# A minibinder against a bacterial putative transcriptional regulator

Target sequence: MKVTTKKWDASEYLDSPEMIHEYLQAAFAEGDSELLLAAIGNVAKARGMSEIARKTNLSRQNLYKALGPNGAPKFDTVKKVIEALGCKLAVM

Starting binder, 73 residues: NKAVYEILRLMKSSKKAREAVIKLLGQQIPGVEEELKNATEEELYEVVEKVVKNISPKMLRVIIRVARKLASQ

Backbone model:
């Protein structure tokens, strides 16, 4: 018999502000820029690269390249993507 | 493997943590999200163990940290 049947809603997890904040915070804490870029790319893909491209006024092709495994985006690009995800960079 | 047991513990203790783990692990290895969603309790250990062996330790720590945070909510 069914023990528990909680609906899996994968779209909510990488699309939700709570999840995005926790995931990116954990990636920042590791202090590894390549890992951070991979995490940002994972979130951007989950939200939809077309939406992120529109919000940042960048081409989808450039975003896939910048956030891909060998990407080396300018900081301005990284900042724009983070802001499009609903987050802000801050020094504490 | 301690990391495998910790992931399984977190997935069993919280729906939010389970969903986050499935999504985050699924992004690391093609096809894993579906395997985890469709896995029985018996199969889950094997699938998680396979994934853990194939991702970087730093990304694994990120995933565990997220899962722990969500489980504590």
């Amino acid at each position: 018999m069914k023990v528990t049947t909680k609906k899996w809603d994968a779209s909510e997890y990488l699309d939700s502000p709570e999840m995005i904040h926790e995931y990116l915070q954990a990636a920042f804490a590791e202090g590894d820029s390549e890992l951070l870029l991979a995490a940002i790319g994972n979130v951007a893909k989950a939200r939809g690269m077309s939406e992120i491209a529109r919000k940042t006024n960048l081409s989808r092709q450039n975003l896939y390249k910048a956030l891909g495994p060998n990407g080396a985006p300018k900081f301005d690009t990284v900042k724009k993507v983070i802001e499009a995800l609903g987050c802000k960079l801050a020094v504490m | 493997n301690k990391a495998v047991y910790e992931i399984l513990r977190l997935m069993k203790s919280s729906k939010k943590a389970r969903e986050a783990v499935i999504k985050l692990l699924g992004q690391q290895i093609p096809g894993v999200e579906e395997e985890l969603k469709n896995a029985t309790e018996e199969e889950l250990y094997e699938v998680v163990e396979k994934v853990v062996k194939n991702i970087s330790p730093k990304m694994l720590r990120v995933i565990i940290r997220v899962a722990r945070k969500l489980a504590s909510q």

The site on this putative transcriptional regulator is a hydrophobic patch, including target Trp8, Tyr13, Met19, Tyr23 and Leu35, bordered by the acidic Glu18, Glu22, Glu30 and Asp32. The starting binder meets it with helices 2 and 5. All structures and binding outcomes here are predictions, with no experimental measurements behind them.

Each variant is made from the parent, the best design so far, and compared with it. Residues belong to the binder unless marked as the target's.

## An outlying loop and the two contact helices

Variant 1 swaps Asn38 to Lys, in a loop with no stable target contact. The calculation is indifferent, and the parent stays. Lysine finds no partner either, which probably explains the tie, although Lys23 gains a salt bridge to target Glu12 and Met59 leaves target Leu35.

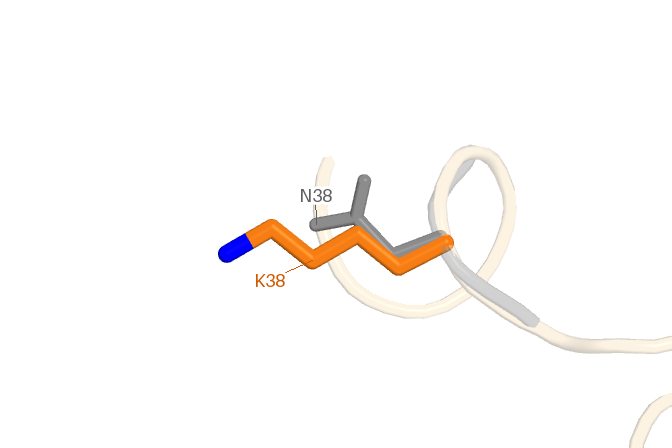
Asn38 to Lys, overlaid on the new pose, with the old side chain gray and the new orange; target residues, blue in close-ups, are too distant to appear. Only one of the repeated predictions is pictured each time, with dashes for its possible hydrogen bonds; the discussion ignores those that don't recur across predictions.

Variant 2 changes Val66 to Trp in helix 5, where valine rests against target Met19, Glu22 and Tyr23. By the model, it is less likely to bind, and it is dropped. No reliable pose emerges; the indole may be too large for the space valine fills.

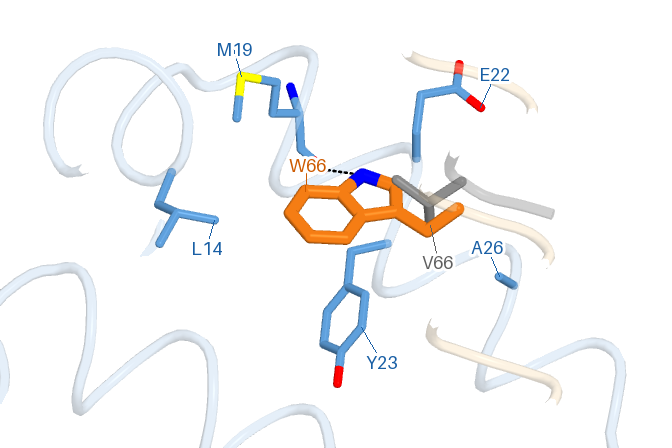
Val66 to Trp, with target Met19, Glu22 and Tyr23.

Variant 3 combines Leu24 to Trp and Gln28 to Thr in helix 2 with Arg65 to Tyr in helix 5. Leu24 contacts target Met19 and Tyr23, Gln28 grazes target Tyr23 and Asn42, and Arg65 lies against target Ala26. The calculation disfavors the set. The binder cannot be placed with confidence, so crowding at position 24 is only one possible cause.

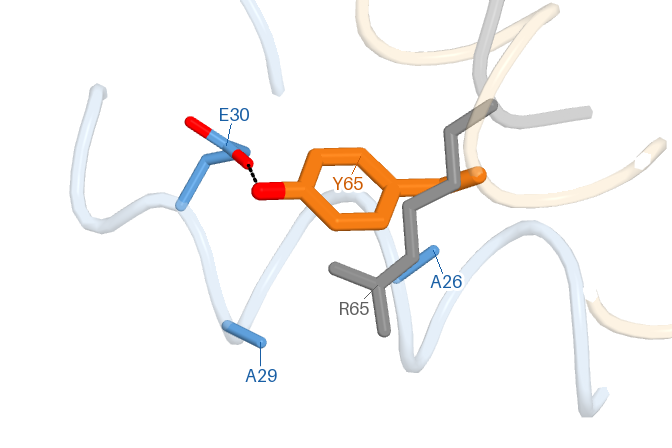
Arg65 to Tyr, with target Ala26, Ala29 and Glu30.

Variant 4 makes three swaps in helix 2: Arg18 to Phe, Ala20 to Val and Leu24 to Phe. Arg18 has no lasting partner, while Ala20 touches target Tyr13 and Met19, and Leu24 target Met19 and Tyr23. Binding is less likely, by the model, and the parent stands. The pose is uncertain, but enlarging two residues a helical turn apart could overfill this face.

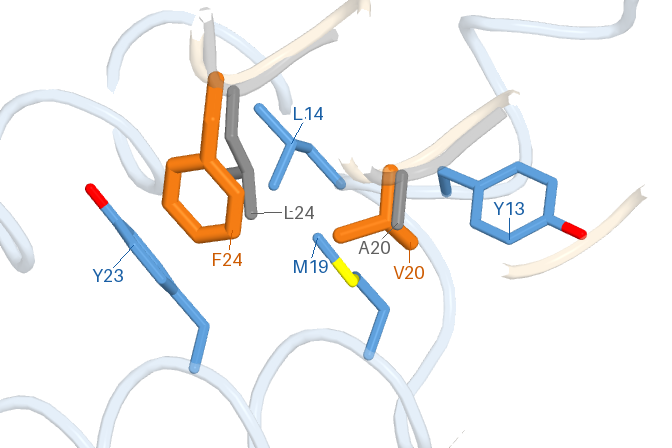
Leu24 to Phe and Ala20 to Val on the parent's pose, with target Tyr13, Met19 and Tyr23.

Variant 5 swaps Arg65 to His, at the contact with target Ala26. It is neither favored nor disfavored by the calculation, and is not kept. Histidine still touches that alanine, which may suffice here. The pose shifts, separating Lys16 from target Tyr13 and breaking the salt bridge from Lys69 to target Glu22.

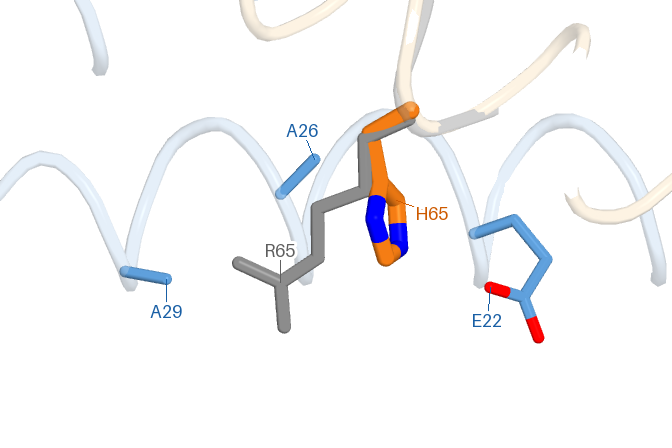
Arg65 to His, with target Glu22, Ala26 and Ala29.

## Around target Trp8 and the acidic rim

Variant 6 changes Ser56 to Pro in the loop before helix 5, where serine makes no consistent contact. The calculation strongly favors it, and it becomes the parent. Proline settles against target Trp8 and the pose shifts: Leu24 trades target Tyr23 for Tyr13, Gln27 gives up its hydrogen bond to target Asn42 and meets target Glu12, and Gln28 bonds to the backbone of target Lys6. Proline's ring suits an aromatic neighbor, and its rigidity may also steady the loop.

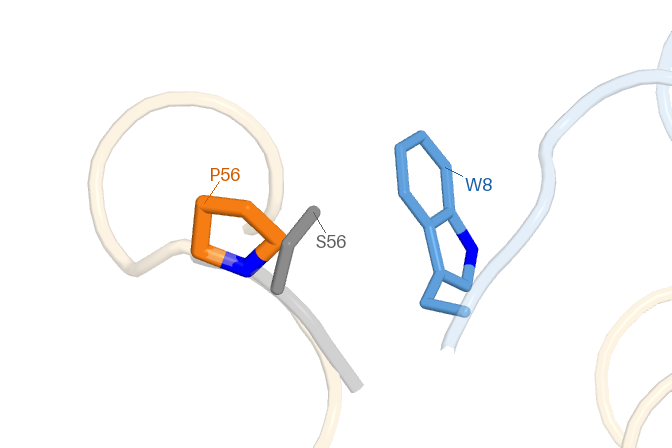
Ser56 to Pro, overlaid on the new pose, with target Trp8.

Variant 7 brings together Lys23 to Tyr in helix 2, Gln28 to Thr and Arg65 to Val. In this parent, Lys23 and Arg65 form salt bridges with target Asp15 and Glu30 respectively, and Gln28 hydrogen-bonds to the backbone of target Lys6 and Lys7. The model makes it much less likely to bind, and it is discarded. No dependable pose results. Removing two positive charges facing an acidic surface is a plausible cause, though no swap is isolated.

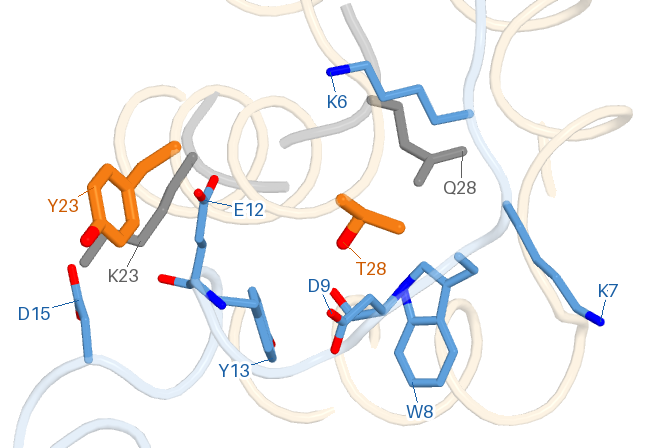
Lys23 to Tyr and Gln28 to Thr on the parent's pose, with target Lys6, Lys7 and Asp15.

Variant 8 swaps Lys69 to Arg in helix 5, where lysine pairs with target Glu22. This is favored by the calculation and carried forward. Arginine keeps the salt bridge and also lies against target Gln25 and Ala26, so its broader end group probably adds packing at no cost in charge. Elsewhere, Lys16 pairs with target Glu18, Ala20 meets target Met19, and Gln73 hydrogen-bonds to target Glu22.

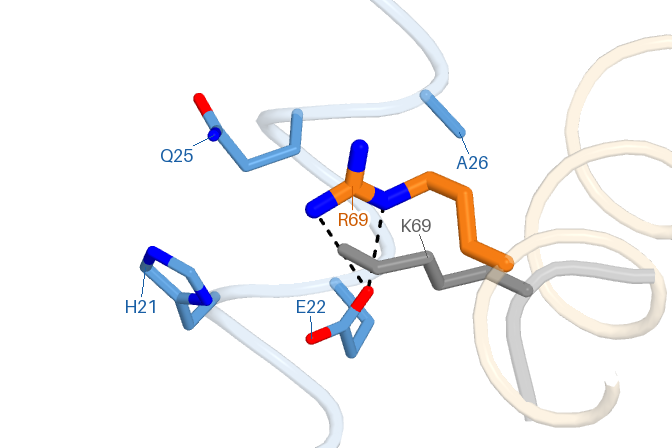
Lys69 to Arg, with target Glu22, Gln25 and Ala26.

## The target's N-terminal stretch

Variant 9 pairs Gln28 to Glu with Val47 to Ile in helix 4. Gln28 hydrogen-bonds with target Thr4 and the backbone of target Lys6; Val47 touches target Met1. The pair is strongly disfavored by the calculation. Ile47 keeps its contact, but Glu28 only brushes target Val3 and Thr4. A carboxylate cannot donate hydrogen bonds as an amide does, which suggests a cause without clearing Ile47.

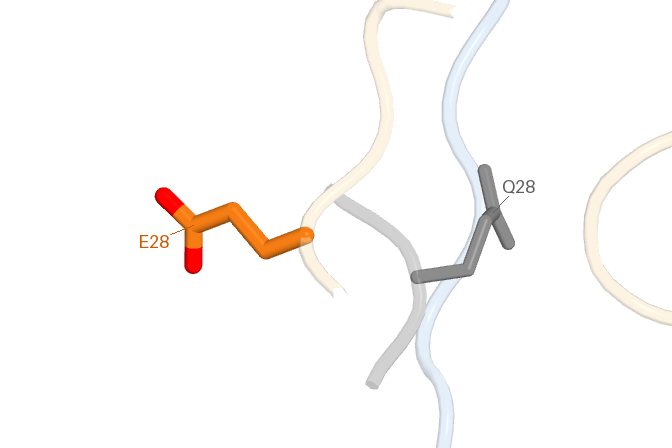
Gln28 to Glu, overlaid on the new pose, with no target residue near enough to draw.

Variant 10 changes Leu24 to Tyr, where leucine now sits against target Trp8 and Tyr13. By the model, binding becomes far less likely, and leucine stays. There is no trustworthy pose to inspect. All three aromatics tried here appear in disfavored variants, this one alone, suggesting that a rigid ring fits poorly.

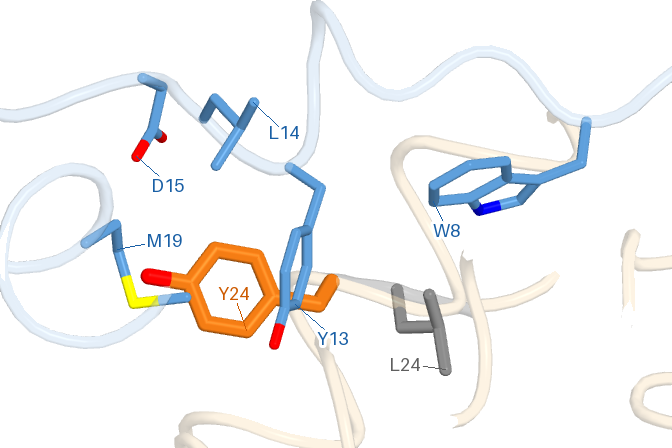
Leu24 to Tyr on the parent's pose, with target Trp8, Tyr13 and Met19.

Variant 11 swaps Gln27 to Met in helix 2, where glutamine packs and hydrogen-bonds with target Trp8 and Asp9. The calculation sees little difference, so the parent is retained. Methionine merely skims target Val3. New contacts may compensate: the Leu24 backbone bonds to target Trp8, and Pro56 rests against the same residue.

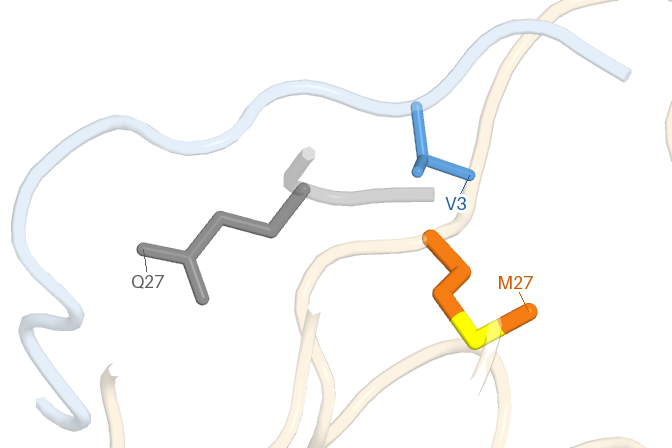
Gln27 to Met, overlaid on the new pose, with target Val3.

Variant 12 combines Gln27 to Trp, at that same contact, with Arg65 to Phe. Arg65 lies over target Ala26 and Ala29 and pairs with target Glu30. The calculation heavily disfavors the result. Trp27 touches target Met1 instead, while Phe65 keeps both alanine contacts without the salt bridge. The lost charge, the bulk at position 27, or both could be responsible.

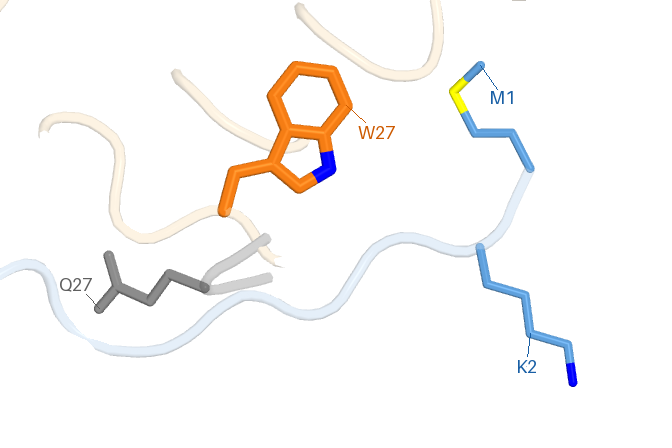
Gln27 to Trp, overlaid on the new pose, with target Met1 and Lys2.

## The start of helix 5 and the end of helix 2

Variant 13 changes Lys58 to Tyr in helix 5, where lysine pairs with target Asp32 and leans on target Leu35. It is much less likely to bind, by the model, and is set aside. Tyrosine hardly reaches target Leu35 and Ala38, and helix 2 loses contacts with target Asp15, Glu18 and Met19. The ring appears to replace neither lysine's charge nor its flexible packing.

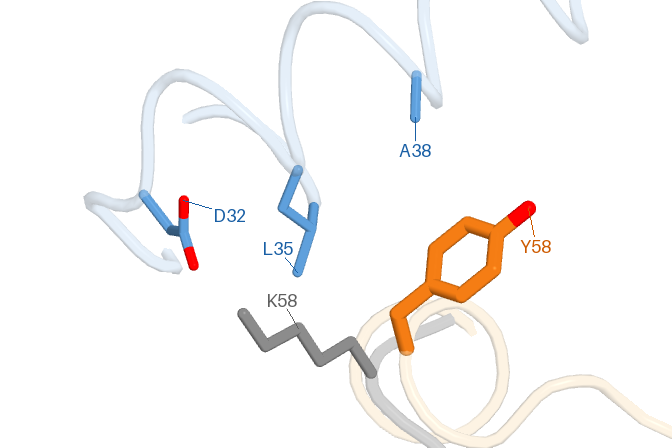
Lys58 to Tyr, with target Asp32, Leu35 and Ala38.

Variant 14 joins Leu24 to Met with Met59 to Glu in helix 5. Leu24 touches target Trp8 and Tyr13, and Met59 target Trp8, Tyr23, Leu35 and Ala38. The calculation favors the pair, and both enter the parent. Met24 lies against target Tyr13 and Met19, Glu59 hydrogen-bonds to target Tyr13 and Tyr23, and Gln28 and Val51 reach target Trp8. Methionine's flexibility and glutamate's fit to the tyrosine hydroxyls may each help, but their shares are unknown.

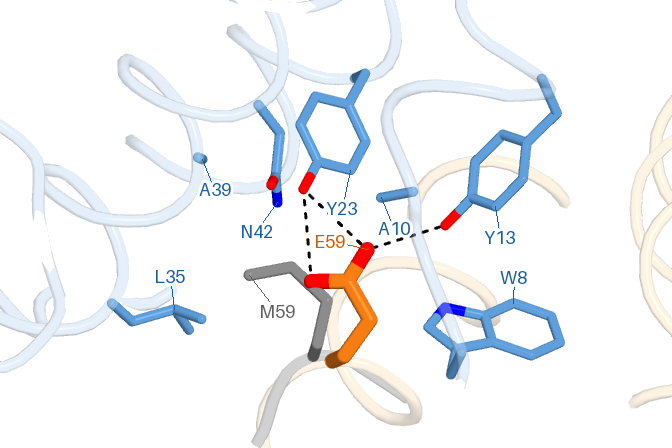
Met59 to Glu, with target Trp8, Tyr13, Tyr23 and Leu35.

Variant 15 swaps Gln27 to Met and, in the following loop, Ile29 to Glu. Gln27 now contacts target Glu12, and Ile29 grazes target Lys2. The model rates binding less likely, and neither swap is kept. Met27 has no stable partner, Glu29 only skirts target Lys2 and Thr4, and Gln28 loses its backbone bond to target Lys6 and its packing with target Trp8. Met27 was neutral in an earlier parent, so Glu29 or the changed surroundings may be the cause.

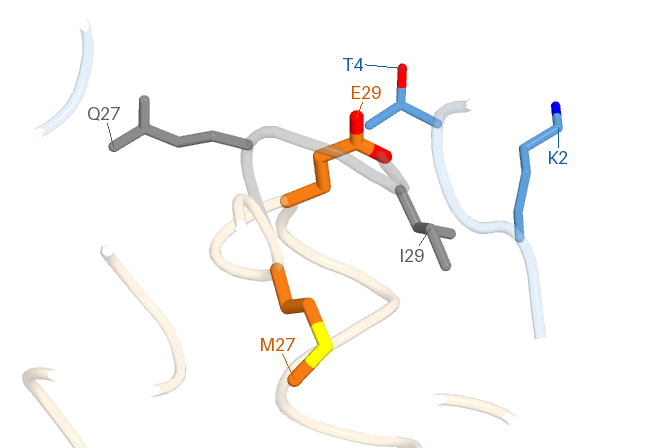
Gln27 to Met and Ile29 to Glu, overlaid on the new pose, with target Lys2 and Thr4.

Variant 16 carries Gly26 to Lys in helix 2, Glu35 to Ile in helix 3, and Glu59 to Phe. Only Glu59 has steady partners, target Tyr13 and Tyr23. This variant is more likely to bind, by the model, and becomes the parent. Phe59 exchanges the hydrogen bonds for packing against target Leu35 and Ala38, and Ile35 reaches target Met1. Lys26 has no regular contact but may stabilize its helix better than glycine. Added hydrophobic contact could also matter; no single swap can take the credit.

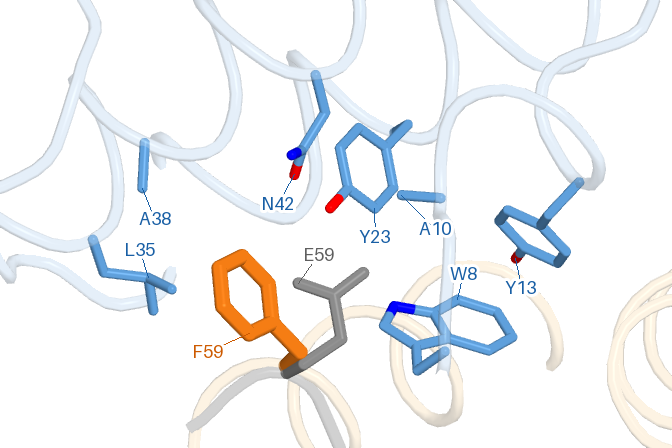
Glu59 to Phe, with target Tyr13, Tyr23, Leu35 and Ala38.

## The middle of helix 5 and the edge of the site

Variant 17 makes two swaps in helix 5, Arg61 to Pro and Val62 to Ala. Arg61 pairs with target Glu30, and Val62 nestles among target Tyr23, Ala26, Ala27 and Leu35. The calculation strongly disfavors them. Pro61 scarcely meets target Glu30, and Ala62 retains only target Tyr23. Lost charge, a poorly filled hollow and proline's strain on the helix could all contribute.

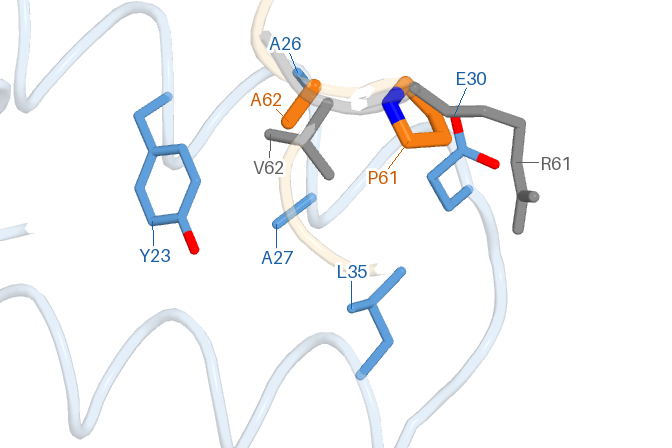
Arg61 to Pro and Val62 to Ala, with target Tyr23, Glu30 and Leu35.

Variant 18 changes Val62 to Leu in that same hollow. Binding is about as likely as before, by the model, and valine stays. Leucine keeps valine's partners and adds target Glu30, while Phe59 reaches target Trp8 and Lys58 loses its bridge to target Asp32. The hollow seems to accept a slightly larger aliphatic group without rewarding it.

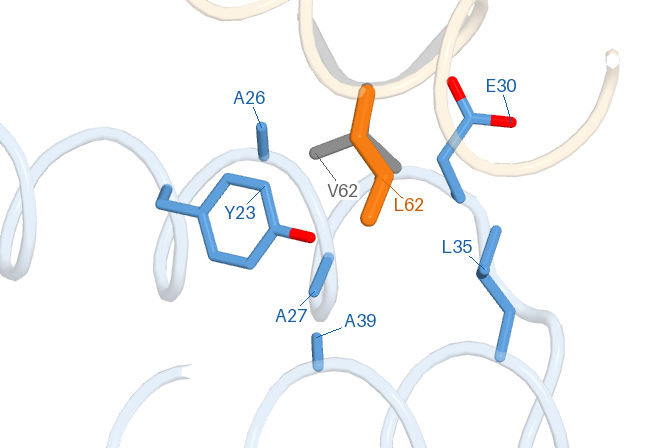
Val62 to Leu, with target Tyr23, Ala26, Ala27, Glu30 and Leu35.

Variant 19 swaps Lys16 to Asn in helix 2, where lysine pairs with target Glu18. The calculation has no clear preference, and the parent is unchanged. Asparagine makes no lasting contact, and the bridge from Lys58 to target Asp32 also disappears. These peripheral charge pairs may be worth little because water competes for them.

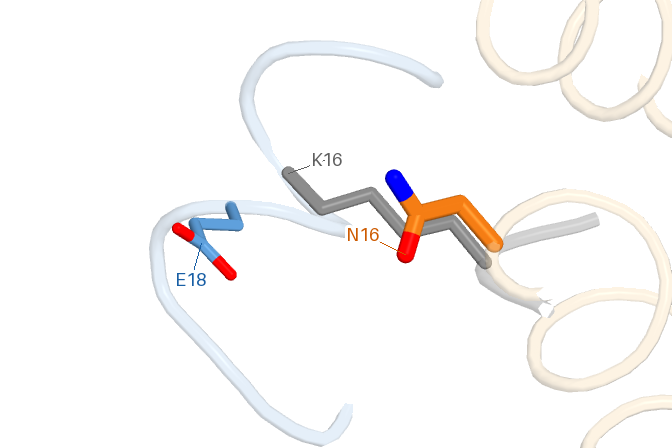
Lys16 to Asn, with target Glu18.

## The whole interface

The best design overall is variant 16: NKAVYEILRLMKSSKKAREAVIKMLKQQIPGVEEILKNATEEELYEVVEKVVKNIPPKFLRVIIRVARRLASQ

It differs from the start by Leu24 to Met, Gly26 to Lys, Glu35 to Ile, Ser56 to Pro, Met59 to Phe and Lys69 to Arg. By the model, it is far more likely to bind than the starting design, and its predicted interface is confident.

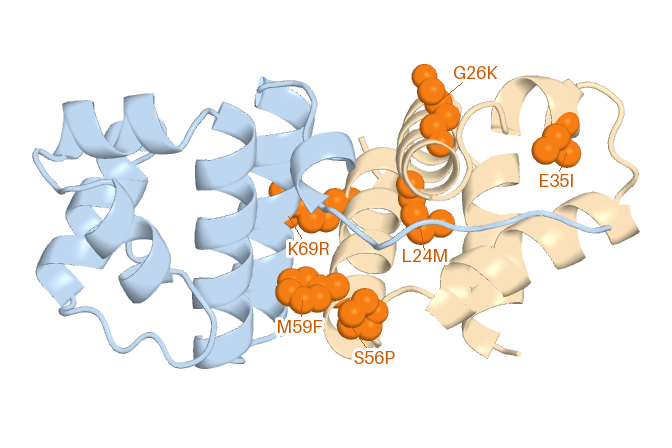
The final complex, with the target pale blue, the binder pale orange and side chains that differ from the start as orange spheres.

The predictions favor a binder that covers the hydrophobic patch without crowding it. Proline at position 56, against target Trp8, gives the largest isolated gain. Position 24 suits leucine or methionine, position 62 valine or leucine, and position 66 valine over tryptophan. Position 59 is more permissive: glutamate and phenylalanine each appear in favored combinations, with phenylalanine in the best.

Along the acidic rim, the predictions favor a basic helix 5, most clearly Arg69 opposite target Glu22. Arg61 and Arg65 face target Glu30, though neither salt bridge is shown to be essential. Lysine is much preferred to tyrosine at position 58, yet its bridge, like that of Lys16, can lapse at little predicted cost. On helix 2, the best design keeps Lys23 against target Asp15 and the Gln28 amide on the target's backbone.

The clearest swaps to avoid put aromatics at positions 24, 58 and 66. On the weaker evidence of combined swaps, the predictions also discourage replacing Gln28, placing an acid at position 29, and putting proline inside helix 5 while shrinking Val62.